# Substitutions in a minibinder against a Streptomyces nucleotidyltransferase domain-containing protein

Target, from a Streptomyces nucleotidyltransferase domain-containing protein: MITPDGARLVREHTVYSCVMGSRAFGLATAGSDTDRRGVFLAPTPLFWGFTKPPSHVEGPAEEQFSWELERFCELALRANPNVLECLHSPLVERIDATGRELVALRSAFLSRS

Starting binder, 70 residues: MASEELRRMFRAFAKVAKKMLKKKDSDSDEVSSLISLIDEFEDMIDNSDDIKGLIDAFKDILSKLHKFLD

The two are predicted to dock like this:
């Protein structure tokens, strides 16, 4: 179950979001699930001072999963295939200036990791 | 000229990389040298407008980190 804080983080702070699975490969039919993956950059307000922001958020939509930026970097450093596949999705639904910089770095995570 | 967004991402990378290295073996001379290199990278993030230099430093650090993370 998603918390209200998690839903707000995804709604307000997502820097990159894409579709993966059958829709990303042009195989979607009516009724196909849409797998969404995203990256958000959590603010560090006083409210969060002694509590860490979540490393990921599930939802708010079904089959939607979002990583916090530091967690995303950790997985990318370990050459996690889900993270790397996410950066190469042909179907980008949401991207801002931060997300464009993140995508521009994707080849660095692939070179001989 | 580096955007502030790129700098924020490089800072996140540097923080995560140092945390992973310290967890692995904080007493090693090789780990200490790599942490120092990452500290220099952090200074570049804050003080340099050379985007190509920042990207090159990032790639260099990644290639060196690979040896310790696998």
């Amino acid at each position: 179950m998603i918390t209200p804080d998690g839903a707000r983080l995804v709604r307000e702070h997502t820097v990159y979001s894409c579709v993966m699975g059958s829709r990303a490969f042009g195989l979607a039919t009516a009724g196909s699930d849409t797998d969404r993956r995203g990256v958000f950059l959590a603010p560090t307000p006083l409210f969060w001072g002694f509590t860490k922001p979540p490393s990921h958020v599930e939802g708010p939509a079904e089959e939607q999963f979002s990583w916090e930026l530091e967690r995303f970097c950790e997985l990318a450093l370990r050459a996690n295939p889900n993270v790397l596949e996410c950066l190469h999705s042909p179907l980008v639904e949401r991207i801002d200036a931060t997300g464009r910089e993140l995508v521009a770095l994707r080849s660095a995570f692939l070179s001989r990791s | 000229m580096a955007s502030e967004e790129l700098r924020r991402m490089f800072r996140a990378f540097a923080k995560v990389a140092k945390k992973m290295l310290k967890k692995k073996d904080s007493d090693s001379d090789e780990v200490s040298s790599l942490i120092s290199l990452i500290d220099e990278f952090e200074d570049m993030i804050d003080n340099s407008d050379d985007i190509k230099g920042l990207i090159d430093a990032f790639k260099d650090i990644l290639s060196k980190l690979h040896k310790f993370l696998d």

The target site is mostly helical. It combines hydrophobic residues, including Leu69, Leu77, Leu102, Leu105 and Phe109, with acidic Glu70, Glu74 and Glu101. Binder helices 1 and 3 face it.

All structures and binding outcomes here are predicted, not measured. Each mutant is built on, and compared with, the best design so far, called the reference.

## 1. F13Y

Binder Phe13, in helix 1, touches target Leu77. What does adding a hydroxyl do?

Prediction: The mutant is predicted to bind worse. Its placement on the target is too uncertain to interpret, though burying a hydroxyl may be costly.

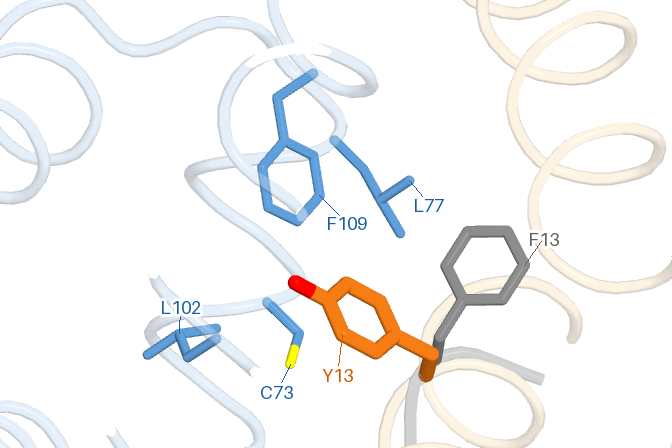
F13Y beside target Cys73, Leu77 and Phe109, with the old side chain gray, the new orange and target residues blue. Only one of the repeated predictions is pictured each time, with dashes for its possible hydrogen bonds; only those that persist from model to model count as bonds in the text.

## 2. M9I

Binder Met9, in helix 1, contacts target Leu69, Thr98, Glu101 and Leu102. How does isoleucine compare?

Prediction: Predicted binding is much stronger, and this becomes the reference. Ile9 keeps all those contacts except Leu69, so contacts alone do not explain the gain.

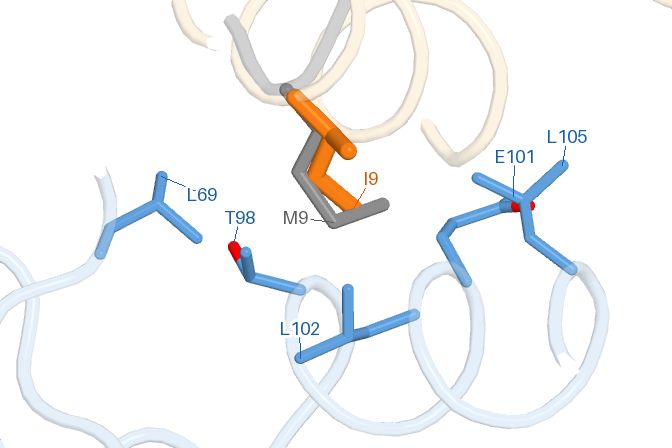
M9I with target Leu69, Thr98, Glu101 and Leu102.

## 3. L6V and A12I

In helix 1, Leu6 meets target Glu101 and Leu105, while Ala12 meets target Leu69. What follows from shrinking one and enlarging the other?

Prediction: The pair is predicted to strengthen binding and is carried forward. Val6 retains only Glu101, while Ile12 reaches target Leu69, Glu70 and Cys73. Fuller packing at position 12 may help, but neither substitution is tested alone.

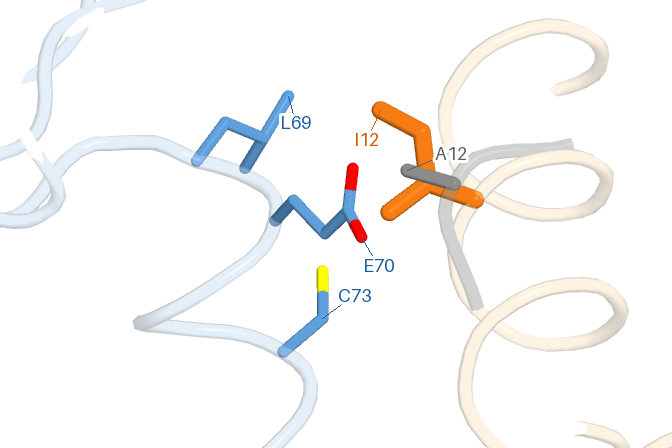
A12I with target Leu69, Glu70 and Cys73.

## 4. I12R

Binder Ile12 rests against target Leu69, Glu70 and Cys73. How does positively charged arginine fare?

Prediction: It is predicted to bind much worse. Arg12 makes a salt bridge to target Glu68, hydrogen-bonds to the target's Ala42 backbone and touches its Leu41, Phe47, Leu69 and Glu70. However, binder Phe13 loses target Cys73 and Phe109, suggesting that disturbed hydrophobic packing outweighs these additions.

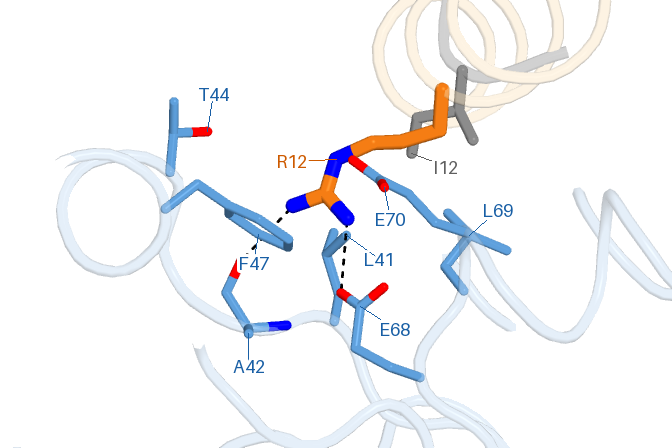
I12R with target Ala42, Phe47, Glu68 and Leu69.

## 5. I12R and V16P

Binder Ile12 touches target Leu69, Glu70 and Cys73; Val16, a turn along, touches target Glu70, Glu74 and Leu77. What if proline accompanies the arginine?

Prediction: Predicted binding is much weaker. Arg12 repeats its contacts, binder Phe13 suffers the same losses, and Pro16 misses Leu77. Proline, lacking a backbone amide hydrogen, may also distort helix 1.

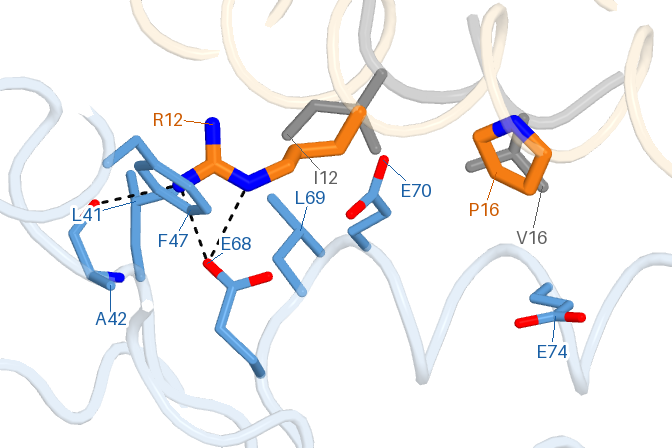
I12R and V16P with target Glu68, Leu69, Glu70 and Glu74.

## 6. F41L and H66S

Binder Phe41, in helix 2, has no consistent target contact; His66, in helix 3, grazes target Arg112. What do smaller residues do?

Prediction: They are predicted to weaken binding greatly. Leu41 and Ser66 of the binder show unchanged contacts, while its Ser3 and Ile9 lose target Glu101. Altered packing within the binder is one possible cause.

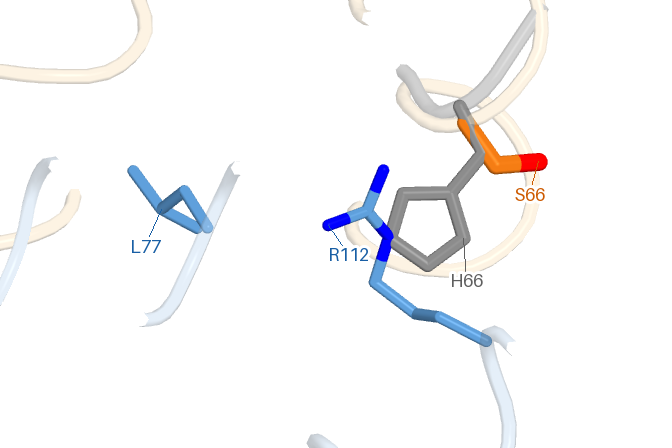
H66S with target Leu77 and Arg112.

## 7. E5P and V16P

Binder Glu5 lies against target Ala97 and Thr98, and Val16 against target Glu70, Glu74 and Leu77. How does helix 1 take two prolines?

Prediction: This is a far poorer predicted binder. Pro5 keeps both partners, but Pro16 keeps only Glu74. Helix distortion is a plausible reason.

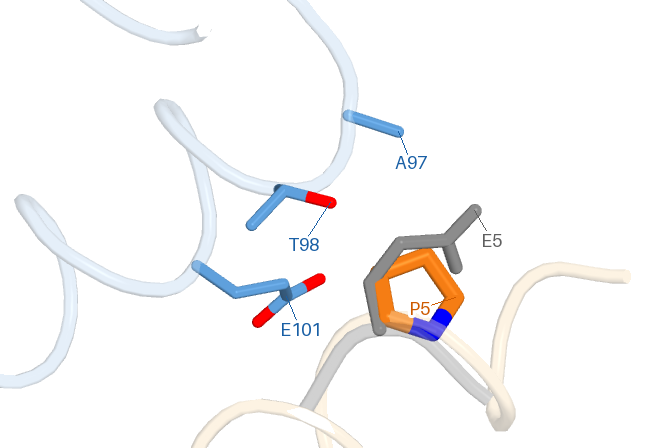
E5P with target Ala97, Thr98 and Glu101.

## 8. I12M and F58Y

Binder Ile12 contacts target Leu69, Glu70 and Cys73; Phe58, in helix 3, contacts target Ala108 and Phe109. What do a flexible chain and an added hydroxyl bring?

Prediction: The mutant is predicted to bind much worse. Both new residues keep those partners, but binder Leu62 trades Ala108 and Phe109 for target Ser111. Helix 3 may sit less snugly, though either substitution could be responsible.

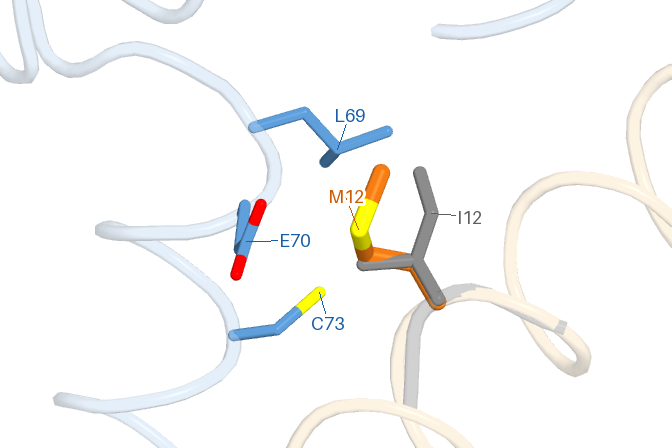
I12M with target Leu69, Glu70 and Cys73.

## 9. F10W and I12L

In helix 1, Phe10 touches target Leu105, and Ile12 touches target Leu69, Glu70 and Cys73. What about a larger ring and different branching?

Prediction: Predicted binding is far weaker. Trp10 and Leu12 preserve those contacts, but binder Glu5 leaves target Ala97 and Thr98. The new shapes may displace the start of the helix.

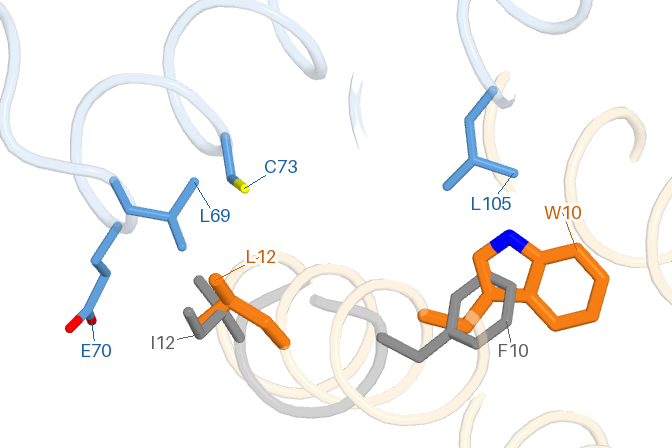
I12L and F10W with target Leu69, Glu70, Cys73 and Leu105.

## 10. I9M and F13L

Binder Ile9 meets target Thr98, Glu101 and Leu102; Phe13 meets target Cys73, Ala76, Leu77 and Phe109. What if methionine returns and the ring goes?

Prediction: Predicted binding is about the same, and the reference stays. Met9 regains target Leu69, while Leu13 keeps only Cys73 and Phe109. Given the earlier gain from M9I, Leu13 or the intervening substitutions may compensate.

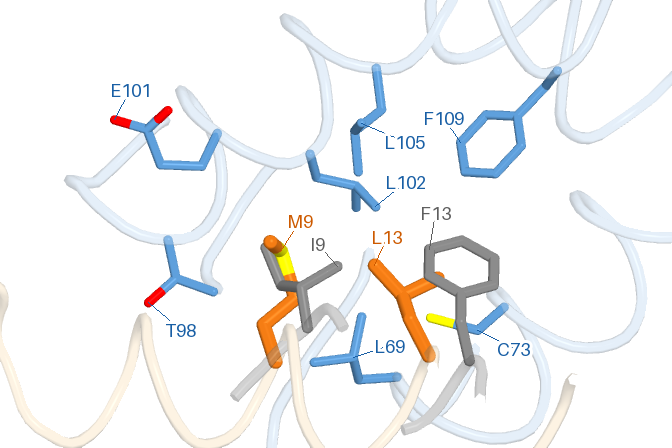
I9M and F13L with target Leu69, Cys73, Leu102 and Phe109.

## 11. V6T and F13M

Binder Val6 touches target Glu101, and Phe13 covers target Cys73, Ala76, Leu77 and Phe109. How do polar threonine and flexible methionine compare?

Prediction: Together they are predicted to weaken binding. Thr6 hydrogen-bonds to Glu101 while binder Ser3 stops doing so, and Met13 loses Ala76. Exchanging hydrogen bonds may bring nothing to offset the altered packing.

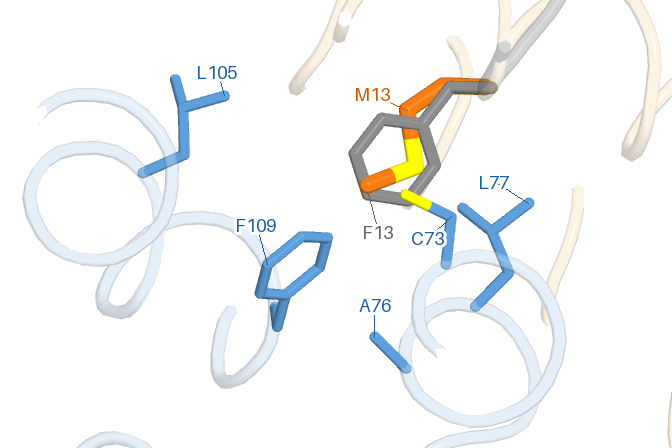
F13M with target Cys73, Ala76, Leu77 and Phe109.

## 12. L62R

Binder Leu62, in helix 3, sits against target Ala108 and Phe109. What does a charge do here?

Prediction: Predicted binding is essentially unchanged, so Leu62 stays. Arg62 touches target Leu77 and Phe109 and hydrogen-bonds to the backbone of Ala108 and Phe109. These bonds may just repay the cost of partly burying a charge.

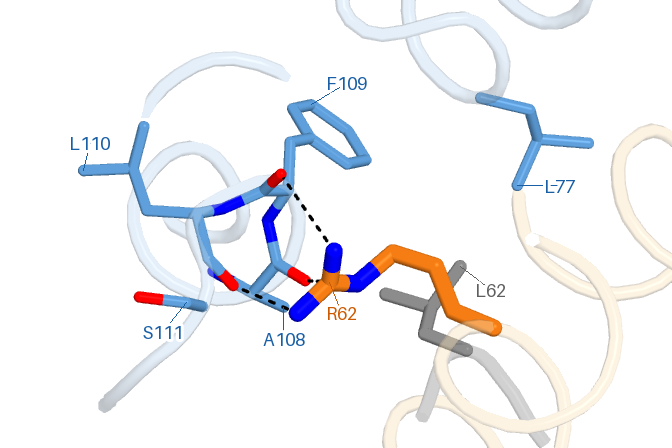
L62R with target Leu77, Ala108 and Phe109.

## 13. V6L and L62V

Binder Val6 contacts target Glu101, and Leu62 contacts target Ala108 and Phe109. What happens when they swap side chains?

Prediction: The mutant is a better predicted binder and becomes the reference. Leu6 recovers target Leu105, while Val62 touches target Leu77 and Phe109. Hydrophobic fit probably improves, although the two contributions cannot be separated.

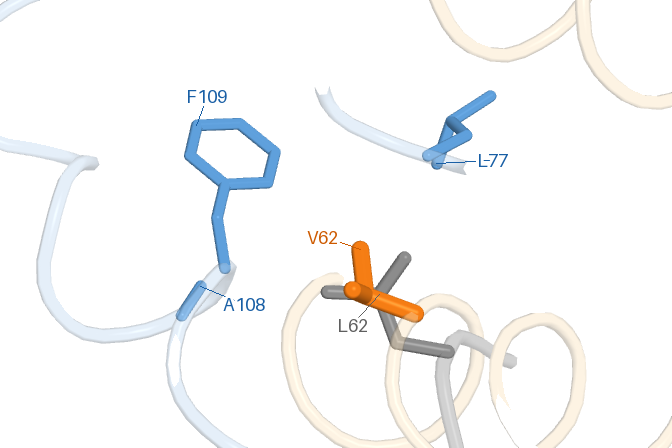
L62V with target Leu77, Ala108 and Phe109.

## 14. E5A

Binder Glu5 rests on target Ala97 and Thr98. What does trimming it do?

Prediction: Predicted binding is weaker. Ala5 reaches only Ala97, and binder Ser3 loses its hydrogen bond to target Glu101. The longer side chain may help seat this end of helix 1.

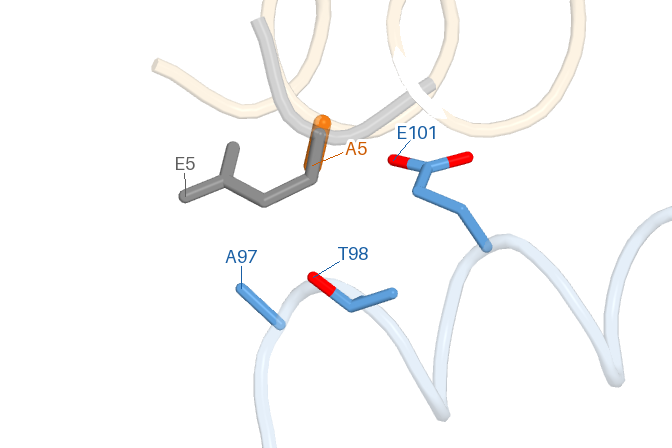
E5A with target Ala97, Thr98 and Glu101.

## 15. I12R and K23G

Binder Ile12 now touches target Leu69 and Glu70; Lys23, late in helix 1, makes no lasting target contact. How do arginine and glycine fare?

Prediction: The mutant is predicted to bind worse. Arg12 forms salt bridges with target Glu68 and Glu70, and Gly23 stays off the interface. Binder Phe13 loses target Phe109, again suggesting disturbed packing.

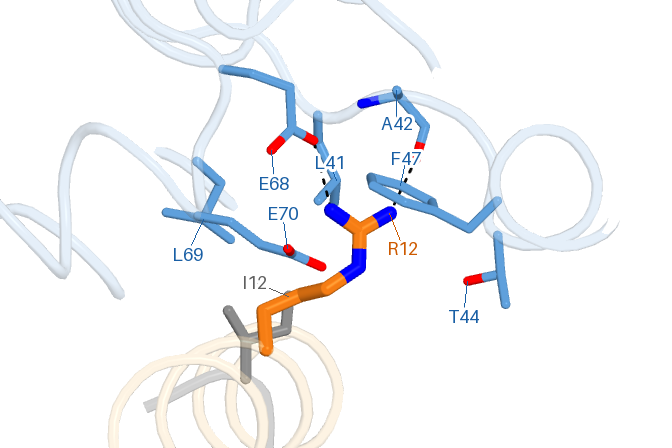
I12R with target Leu41, Phe47, Glu68 and Glu70.

## 16. I12R and E42Q

Binder Ile12 meets target Leu69 and Glu70, whereas Glu42, in helix 2, has no regular target partner. What if arginine comes with one less negative charge?

Prediction: The pair is predicted to weaken binding. Arg12 again pairs with target Glu68 and Glu70, and Gln42 gains no partner. Binder Phe13 once more loses target Phe109, pointing to arginine as the likely shared cause.

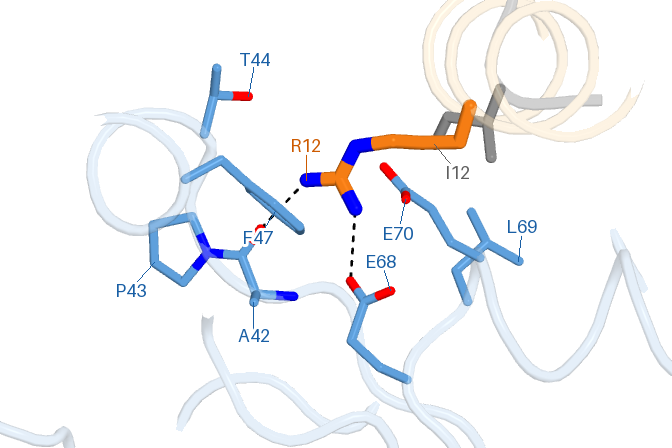
I12R with target Ala42, Phe47, Glu68 and Glu70.

## 17. M20I

Binder Met20, in helix 1, lies across target Glu74, Leu77 and Arg78. How does a branched side chain compare?

Prediction: It is predicted to bind about as well, and Met20 stays. Ile20 touches the same residues, suggesting that either hydrophobic shape fits.

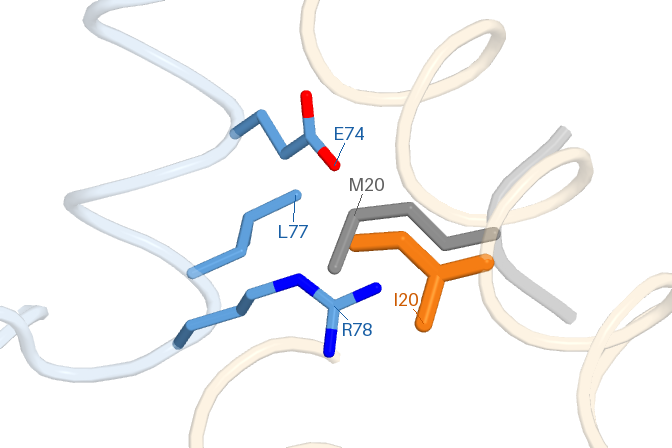
M20I with target Glu74, Leu77 and Arg78.

## 18. V16P and E42Q

Binder Val16 now contacts target Glu70, Cys73 and Glu74, while binder Glu42 lies off the interface. What do proline and glutamine do together?

Prediction: Predicted binding is much weaker. Pro16 loses Cys73, binder Lys15 loses its salt bridge to Glu70, and binder Met20 leaves Glu74. Gln42 remains uninvolved, so proline probably disturbs the surrounding helix.

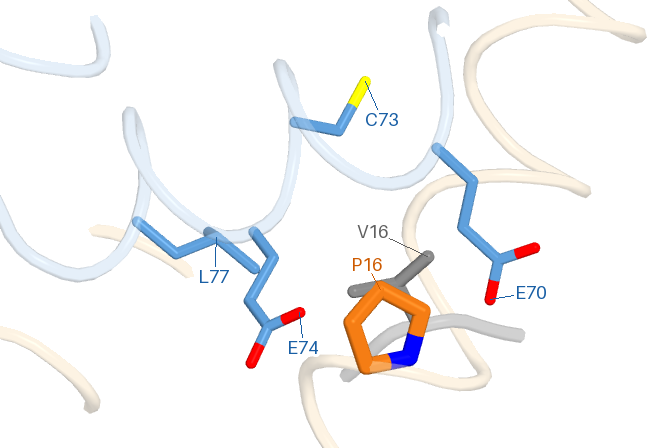
V16P with target Glu70, Cys73, Glu74 and Leu77.

## What this target wants from a binder

The best design is mutant 13: MASEELRRIFRIFAKVAKKMLKKKDSDSDEVSSLISLIDEFEDMIDNSDDIKGLIDAFKDIVSKLHKFLD

It carries M9I, A12I and L62V, with Leu6 restored. It is predicted to bind much better than the starting design, with a confidently modelled interface.

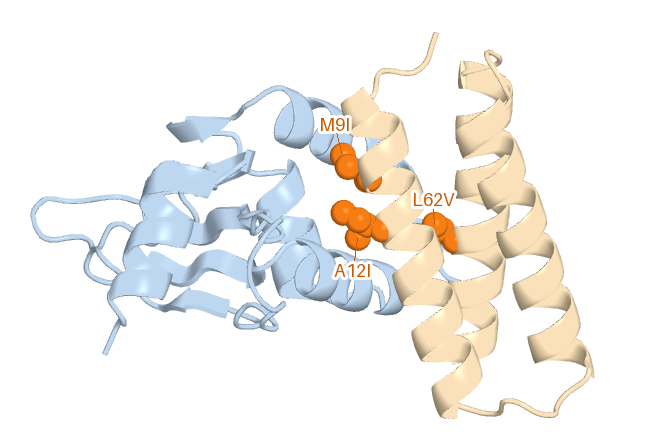
The final complex, with the target pale blue, the binder pale orange and side chains that differ from the start as orange spheres.

The predictions favor a hydrophobic face on binder helix 1. Branched Ile9 packs against target Thr98, Glu101 and Leu102, and is the only gain traced to a single substitution. Ile12 covers target Leu69, Leu6 and Phe10 cover target Leu105, and Phe13 meets target Cys73, Leu77 and Phe109. Val16 and either methionine or isoleucine at position 20 extend the binder's face, and glutamate is preferred to alanine at position 5.

On helix 3, the favored design places nonpolar Phe58 and Val62 against target Phe109, while His66 hydrogen-bonds to the target backbone at Ala76 and Leu77. Other polar links join binder Ser3, Lys15 and Asp70 to target Glu101, Glu70 and Arg112, respectively.

The predictions disfavor tyrosine at binder position 13, arginine at 12 despite its salt bridges, and every combination with proline at 16. The pairs F41L/H66S, I12M/F58Y, F10W/I12L and V6T/F13M also weaken predicted binding, so even mild-looking substitutions need care. Overall, preserving hydrophobic fit appears to matter more than adding polar contacts.